The target is the protein component of ribonuclease P from Pseudomonadota: MGDQSPDVDQADHHFRDAYRLRKTDEYSSVFAFKRAIKGRYLIVHFRPNGGDTARLGVVVAKKLARRAVERNRIKRVVREGFRLQRGTLPALDMIVRLHRPLKDATRTSVHEDLSGLLRRLPG

The starting design is an 81-residue minibinder: QDERLYALFEAFFDINLDDLLYYLNEDDDDDDEDDDDGYERLRRYIADFVYDFFEDMDDFSEDDIEVFTDLAVQRLLELLQ

The two are predicted to dock like this:
């Protein structure tokens, strides 16, 4: 099984600190703001951060993706979609979470869901 | 600080409550079939969800997982009464 597919561990471990939510108080601050928009598969919780750039946290509940490999793949799709659009996003802290199983969804459908949500953010 | 923890706790339950309730009605003992204390089985189950919830947070310690798990177990048991 010499599949030299992308080296997953490197991209995941070095998600850029400048645009990553890292601390419990950052996650708590977003959740406490009580603002969210809902897509077909994803929910985006958000809060203005007063800074210069959008930042991202990701939550994937175990029920919706039981295997760690599967959860990491979903996180990667979300992080990549965010990265591709980050330069045009308002300065919001956001937490993206999955709220429906992906059994009947494609990765393209999830990517499109995220892109639509990101375009709907205020600002 | 307490308001920060409360918001995290509220979010944790909003996200995971259905799964936690499912365990209490139909959980299987996949790996641990010993005469375990039922409380300890529930605690281990919930701790797994707590770990997943905080996995990407750099300042969440093992002690924080233990404290948060204990609070979550207590809240879940109260909901069942």
């Amino acid at each position: 099984m010499g599949d030299q597919s992308p080296d997953v561990d490197q991209a995941d471990h070095h998600f850029r600190d400048a645009y990553r939510l890292r601390k419990t108080d950052e996650y708590s601050s977003v959740f406490a703001f009580k603002r969210a928009i809902k897509g077909r598969y994803l929910i985006v919780h958000f809060r203005p951060n007063g800074g210069d750039t959008a930042r991202l946290g990701v939550v994937v509940a175990k029920k919706l993706a039981r295997r760690a490999v599967e959860r990491n793949r979903i996180k990667r799709v979300v992080r990549e979609g965010f990265r591709l659009q980050r330069g045009t996003l308002p300065a919001l802290d956001m937490i993206v979470r999955l709220h429906r199983p992906l059994k009947d969804a494609t990765r393209t459908s999830v990517h499109e869901d995220l892109s639509g949500l990101l375009r709907r953010l205020p600002g | 600080q307490d308001e920060r923890l409360y918001a995290l706790f509220e979010a944790f339950f909003d996200i995971n409550l259905d799964d936690l309730l499912y365990y209490l009605n139909e959980d299987d003992d996949d790996d641990d079939e010993d005469d375990d204390d039922g409380y300890e089985r529930l605690r281990r189950y919930i701790a797994d969800f707590v770990y997943d919830f905080f996995e990407d947070m750099d300042d969440f310690s093992e002690d924080d997982i233990e404290v948060f798990t204990d609070l979550a177990v207590q809240r879940l048991l109260e909901l069942l009464q």

The site combines an uncharged patch, including target T24, Y27, F31, V59 and A61, with many basic residues, among them R20, R22, K23, K62, K63, R71, K75, R79 and R97. All structures and binding effects here are computed, not measured. Each mutant is compared with the parent, meaning the best design so far.

Binder D30 lies in a loop with no steady target contact. If the parent acquired D30S, which direction would binding move? Probably nowhere; the prediction stays flat. Serine does not engage the target either, and the parent is kept.

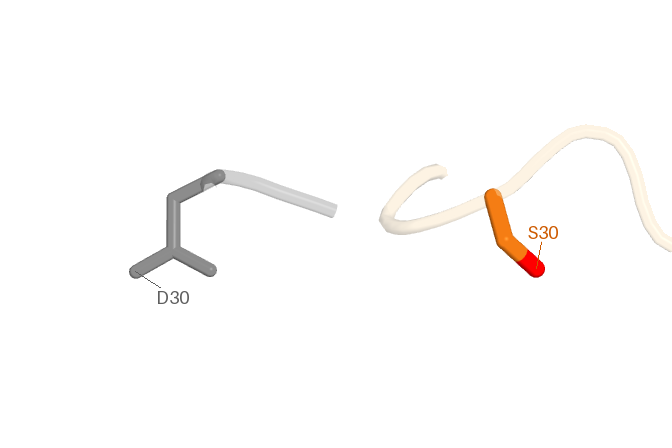
D30S, with the parent laid onto the mutant's pose, the old side chain gray and the new one orange; target residues, blue when shown, are too distant to draw. In every panel, a dashed line is a polar contact in that particular model; the discussion ignores those that don't recur across predictions.

Is binding gained or reduced with E62P, at a binder helix 3 position that makes no lasting contact? Neither; predicted binding is unchanged. Proline also stays off the target, and although binder Y23 now meets target K63, the mutation is not kept.

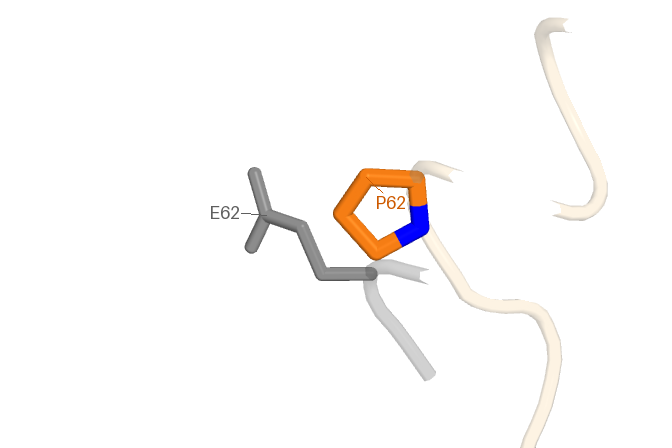
E62P, with no target residue near enough to draw.

Binder F49, in helix 2, has no consistent partner on the target. Would the F49N mutant bind better or worse than the parent? Better, by prediction, and it becomes the parent. N49 rests against target K62, while binder F53 gains contact with target V59 and binder D58 with target R22. A small polar side chain may suit the lysine's surroundings better than a phenyl ring does.

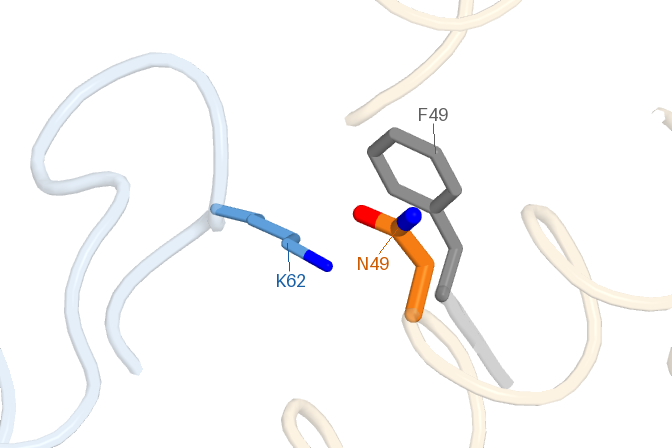
F49N with target K62.

Can you tell whether N49Q, which lengthens that side chain beside target K62, improves or worsens binding? It is predicted to worsen it, so N49 stays. Glutamine only grazes K62. Both residues carry an amide, which suggests that length matters here as well as polarity.

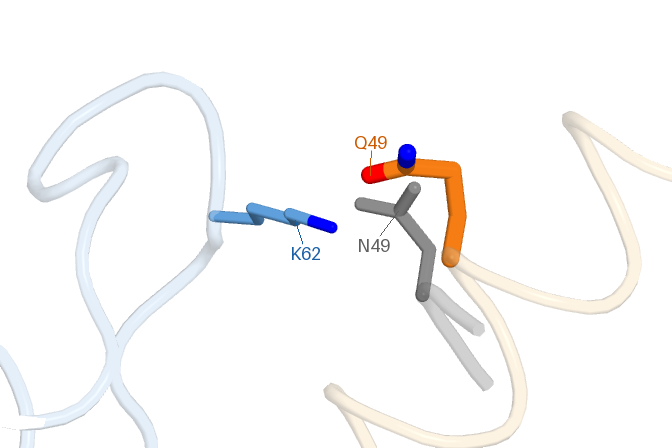
N49Q with target K62.

Binder N16, in helix 1, lightly brushes target A61. If N16D were made, would you call the result a stronger or weaker binder? Much weaker, as modelled, and it is dropped. The mutant cannot be placed reliably on the target. The faint original contact does not explain so large a loss.

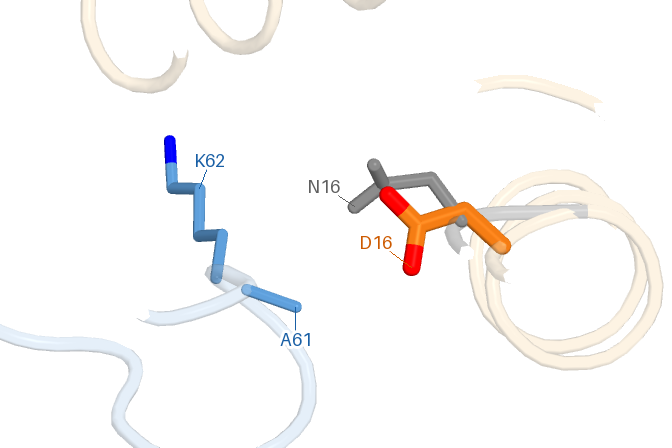
N16D laid onto the parent's pose, with target A61 and K62.

Binder loop residue E55 forms a salt bridge with target K75. Supposing the parent acquired E55K, which way would binding move? Probably nowhere; computed binding holds level, and E55 is retained. The lysine hardly reaches K75, while binder D52 gains contact with target K62. This salt bridge appears dispensable, perhaps because water competes for its charges.

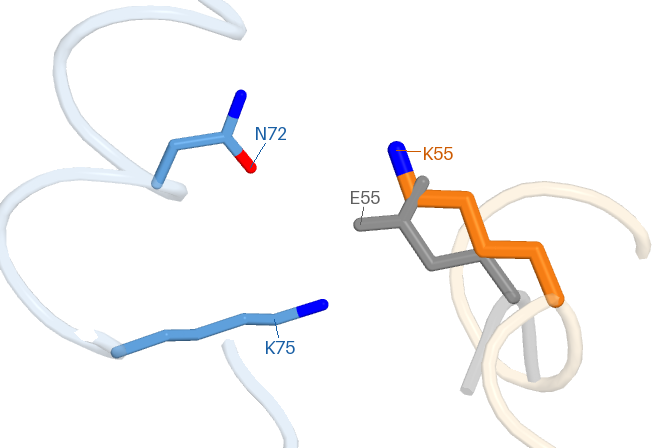
E55K with target N72 and K75.

Binder D52, in helix 2, lies against target R71 and forms a salt bridge with it. Is binding gained or reduced with D52A? Gained, in the prediction, and the mutation is carried forward. A52 touches both target K62 and R71, binder E55 picks up a bridge to R71, and binder D56 settles against target K75. Alanine favors helices and may fit neatly beside the long basic side chains while E55 takes over the charge pairing.

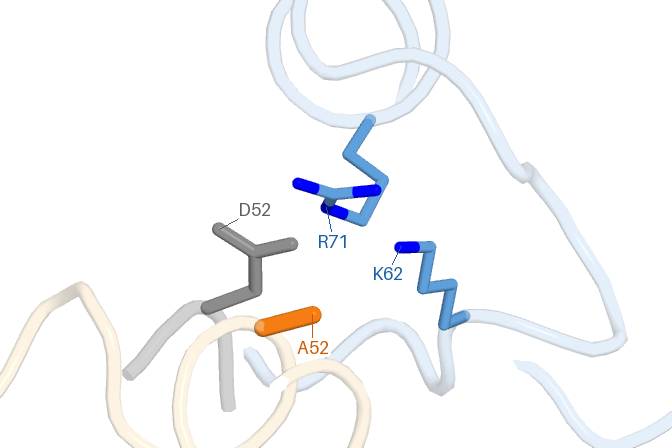
D52A with target K62 and R71.

Binder loop residue D59 touches target K23 and T24, hydrogen bonding to both the backbone and side chain of T24. Would the D59Y mutant bind better or worse than the parent? Worse, as computed, so D59 stays. Tyrosine keeps only the K23 contact, and binder F60 also loses T24. Binder D56 and D58 gain polar links to target R20, but these apparently cannot replace aspartate's hold on T24.

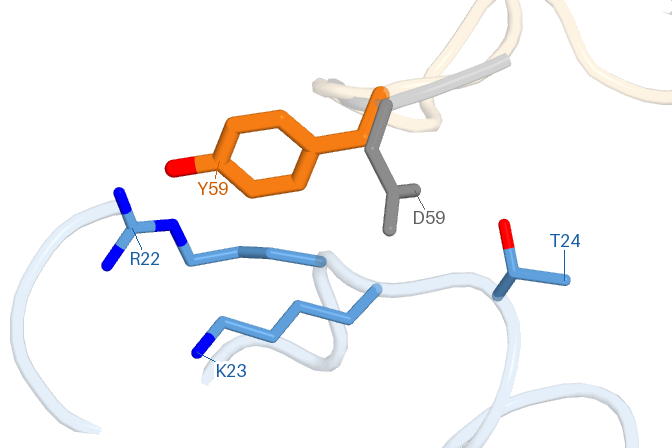
D59Y with target R22, K23 and T24.

In the same binder loop, M57 rests on target T24 and Y27. Does M57I improve or worsen binding? It improves predicted binding, and this mutant becomes the parent. I57 keeps both contacts and adds target K23, while binder F53 reaches target A61. The branched, less flexible isoleucine may seat the loop more firmly while keeping the position hydrophobic.

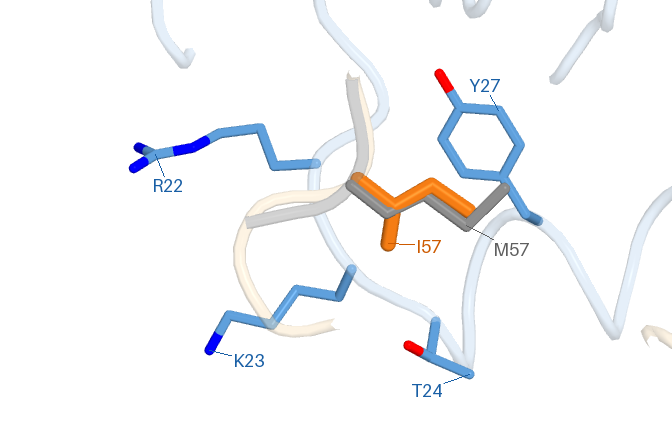
M57I with target R22, K23, T24 and Y27.

Binder Y22, in helix 1, makes no stable contact with the target. Would Y22D give a stronger or weaker binder? Neither; it is predicted to be comparable, and the parent stands. Aspartate finds no partner either, so the added charge seems to go unused.

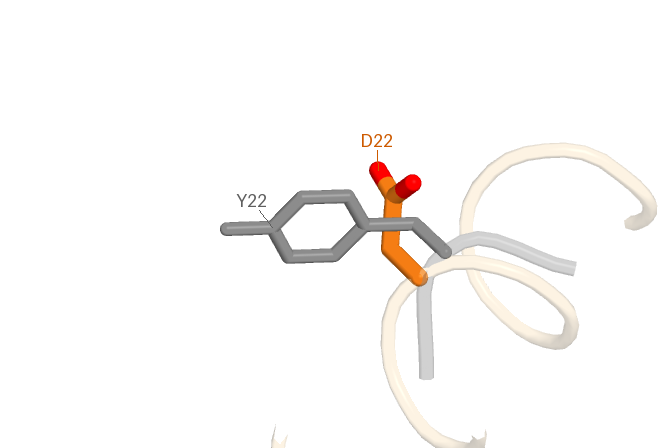
Y22D, with no target residue within drawing range.

Binder A7, in helix 1, sits against target A32. If the parent took on A7N, where would binding go? Most likely nowhere; it is modelled as flat, and A7 remains. Asparagine only skims target S28 and A32, suggesting a tolerant spot at the edge of the interface.

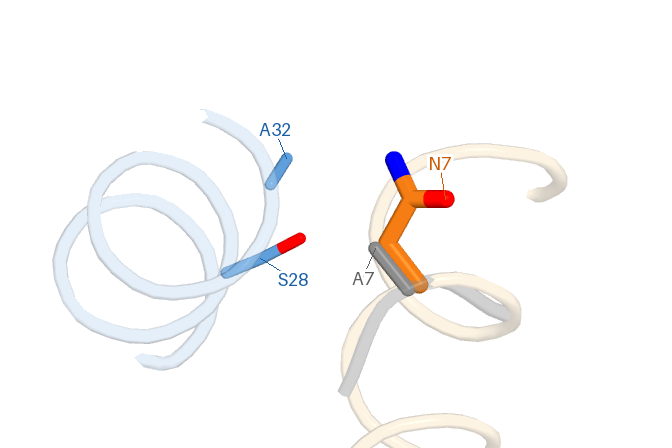
A7N with target S28 and A32.

Binder I15, in helix 1, leans on target R97 and hydrogen bonds through its backbone to target K63. Is binding gained or reduced with I15E? Greatly reduced, by prediction, so I15 stays. No trustworthy bound arrangement emerges. Although glutamate might seem a natural partner for arginine, this position probably needs a nonpolar side chain.

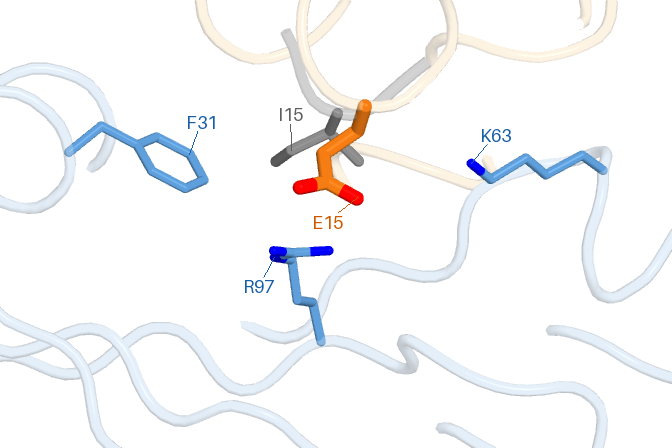
I15E laid onto the parent's pose, with target F31, K63 and R97.

Binder L8, in helix 1, nestles among target T24, Y27, S28 and F31. Would the L8Y mutant bind better or worse than the parent? Far worse, as modelled, and it is set aside. Tyrosine touches the same residues, but contacts shift elsewhere. Among the changes, binder D14 gains a salt bridge to target K34, while binder A52 loses target R71 and binder F53 loses target A61. The larger ring may force the binder to sit differently.

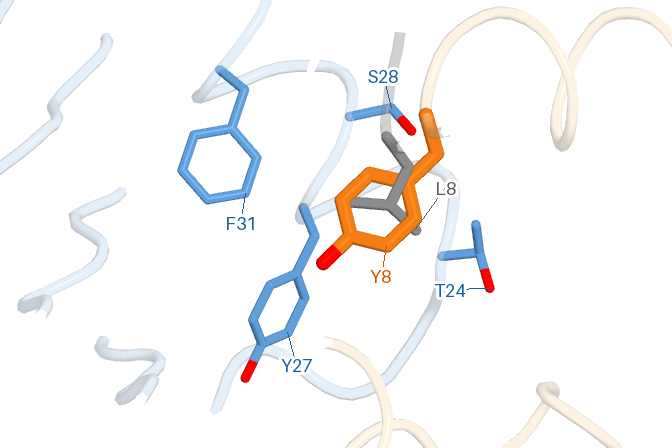
L8Y with target T24, Y27, S28 and F31.

Can you say whether L8F, which puts a ring without the hydroxyl in place of that same leucine, improves or worsens binding? It sharply worsens predicted binding, and L8 is kept. Phenylalanine retains leucine's neighbors, and binder I15 and F53 gain target F31, but F53 again leaves target A61. The shared problem is therefore likely to be the ring's bulk or shape.

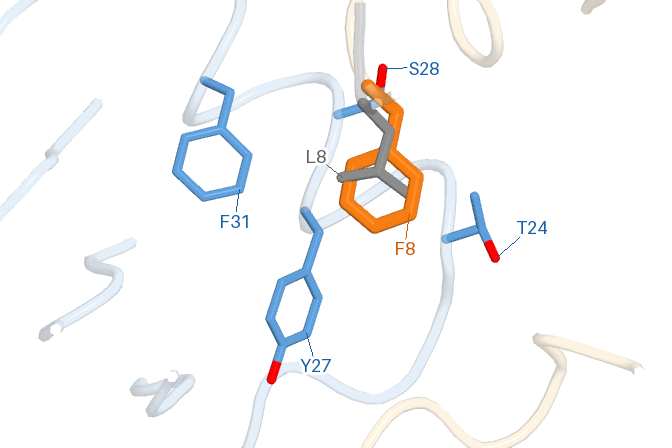
L8F with target T24, Y27, S28 and F31.

Binder D36 is a loop residue with no persistent target contact. If D36G were made, would the binder be stronger or weaker? Neither; computed binding is much as before, and the parent is unchanged. Glycine stays off the target too, and a new hydrogen bond from binder R4 to target T24 brings no evident benefit.

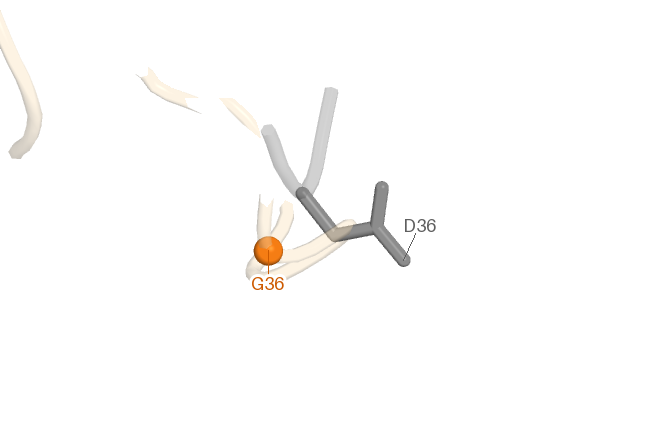
D36G, with no target residue close enough to show.

Binder loop residue I57 contacts target K23, T24 and Y27. Were the parent to acquire I57E, which direction would binding move? Steeply downward, the prediction says, so I57 stays. Glutamate holds on to Y27 alone. A charged group probably fits poorly where methionine and isoleucine both supplied nonpolar packing.

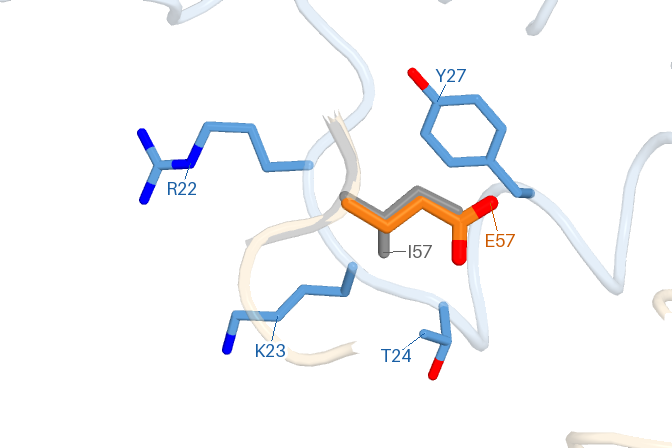
I57E with target R22, K23, T24 and Y27.

Binder F53, in helix 2, lies against target V59 and A61. Is binding gained or reduced with F53Y? Predicted binding is much reduced, and F53 is retained. Tyrosine touches the same residues, so the contacts alone offer no explanation. One possibility is that its hydroxyl is costly to bury against this nonpolar surface.

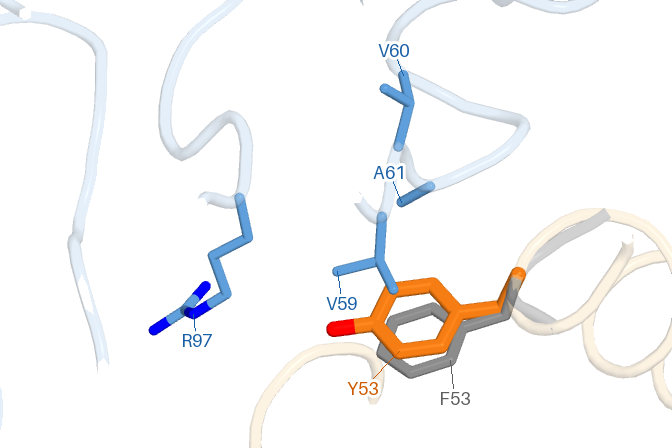
F53Y with target V59, V60, A61 and R97.

The best design overall carries F49N, D52A and M57I: QDERLYALFEAFFDINLDDLLYYLNEDDDDDDEDDDDGYERLRRYIADNVYAFFEDIDDFSEDDIEVFTDLAVQRLLELLQ

It is predicted to bind far better than the starting design, and its interface is modelled with confidence.

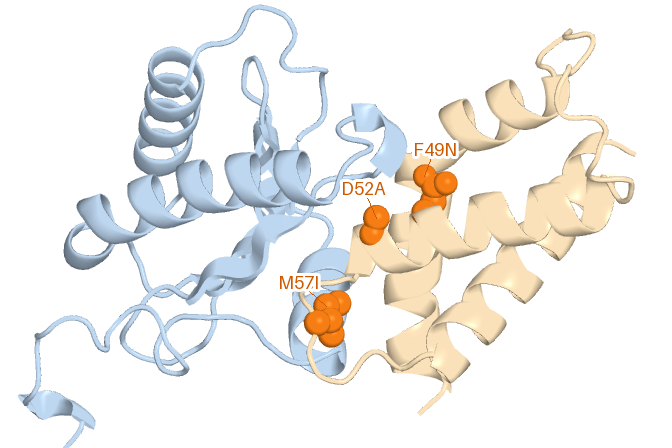
The whole final complex, with the target pale blue, the binder pale orange and the side chains that differ from the start as orange spheres.

For this target, the predictions favor a closely fitted nonpolar center. That means leucine at binder position 8 against target T24, Y27, S28 and F31, isoleucine at 15 against R97, phenylalanine at 53 against V59 and A61, and isoleucine at 57 against K23, T24 and Y27. Near target K62 and R71 they favor compact side chains, binder N49 and A52, although N49 has no steady contact in the final complex.

Around this center, they favor aspartate at binder position 59 for its hydrogen bonds to target T24. Binder D48, D56 and D58 also pair with basic target residues, though their contributions are untested. The changes to avoid are aromatic rings at binder position 8, tyrosine at 53 or 59, glutamine at 49, and acidic residues at 15, 16 or 57. Even on so basic a surface, negative charge is predicted to help only where it fits.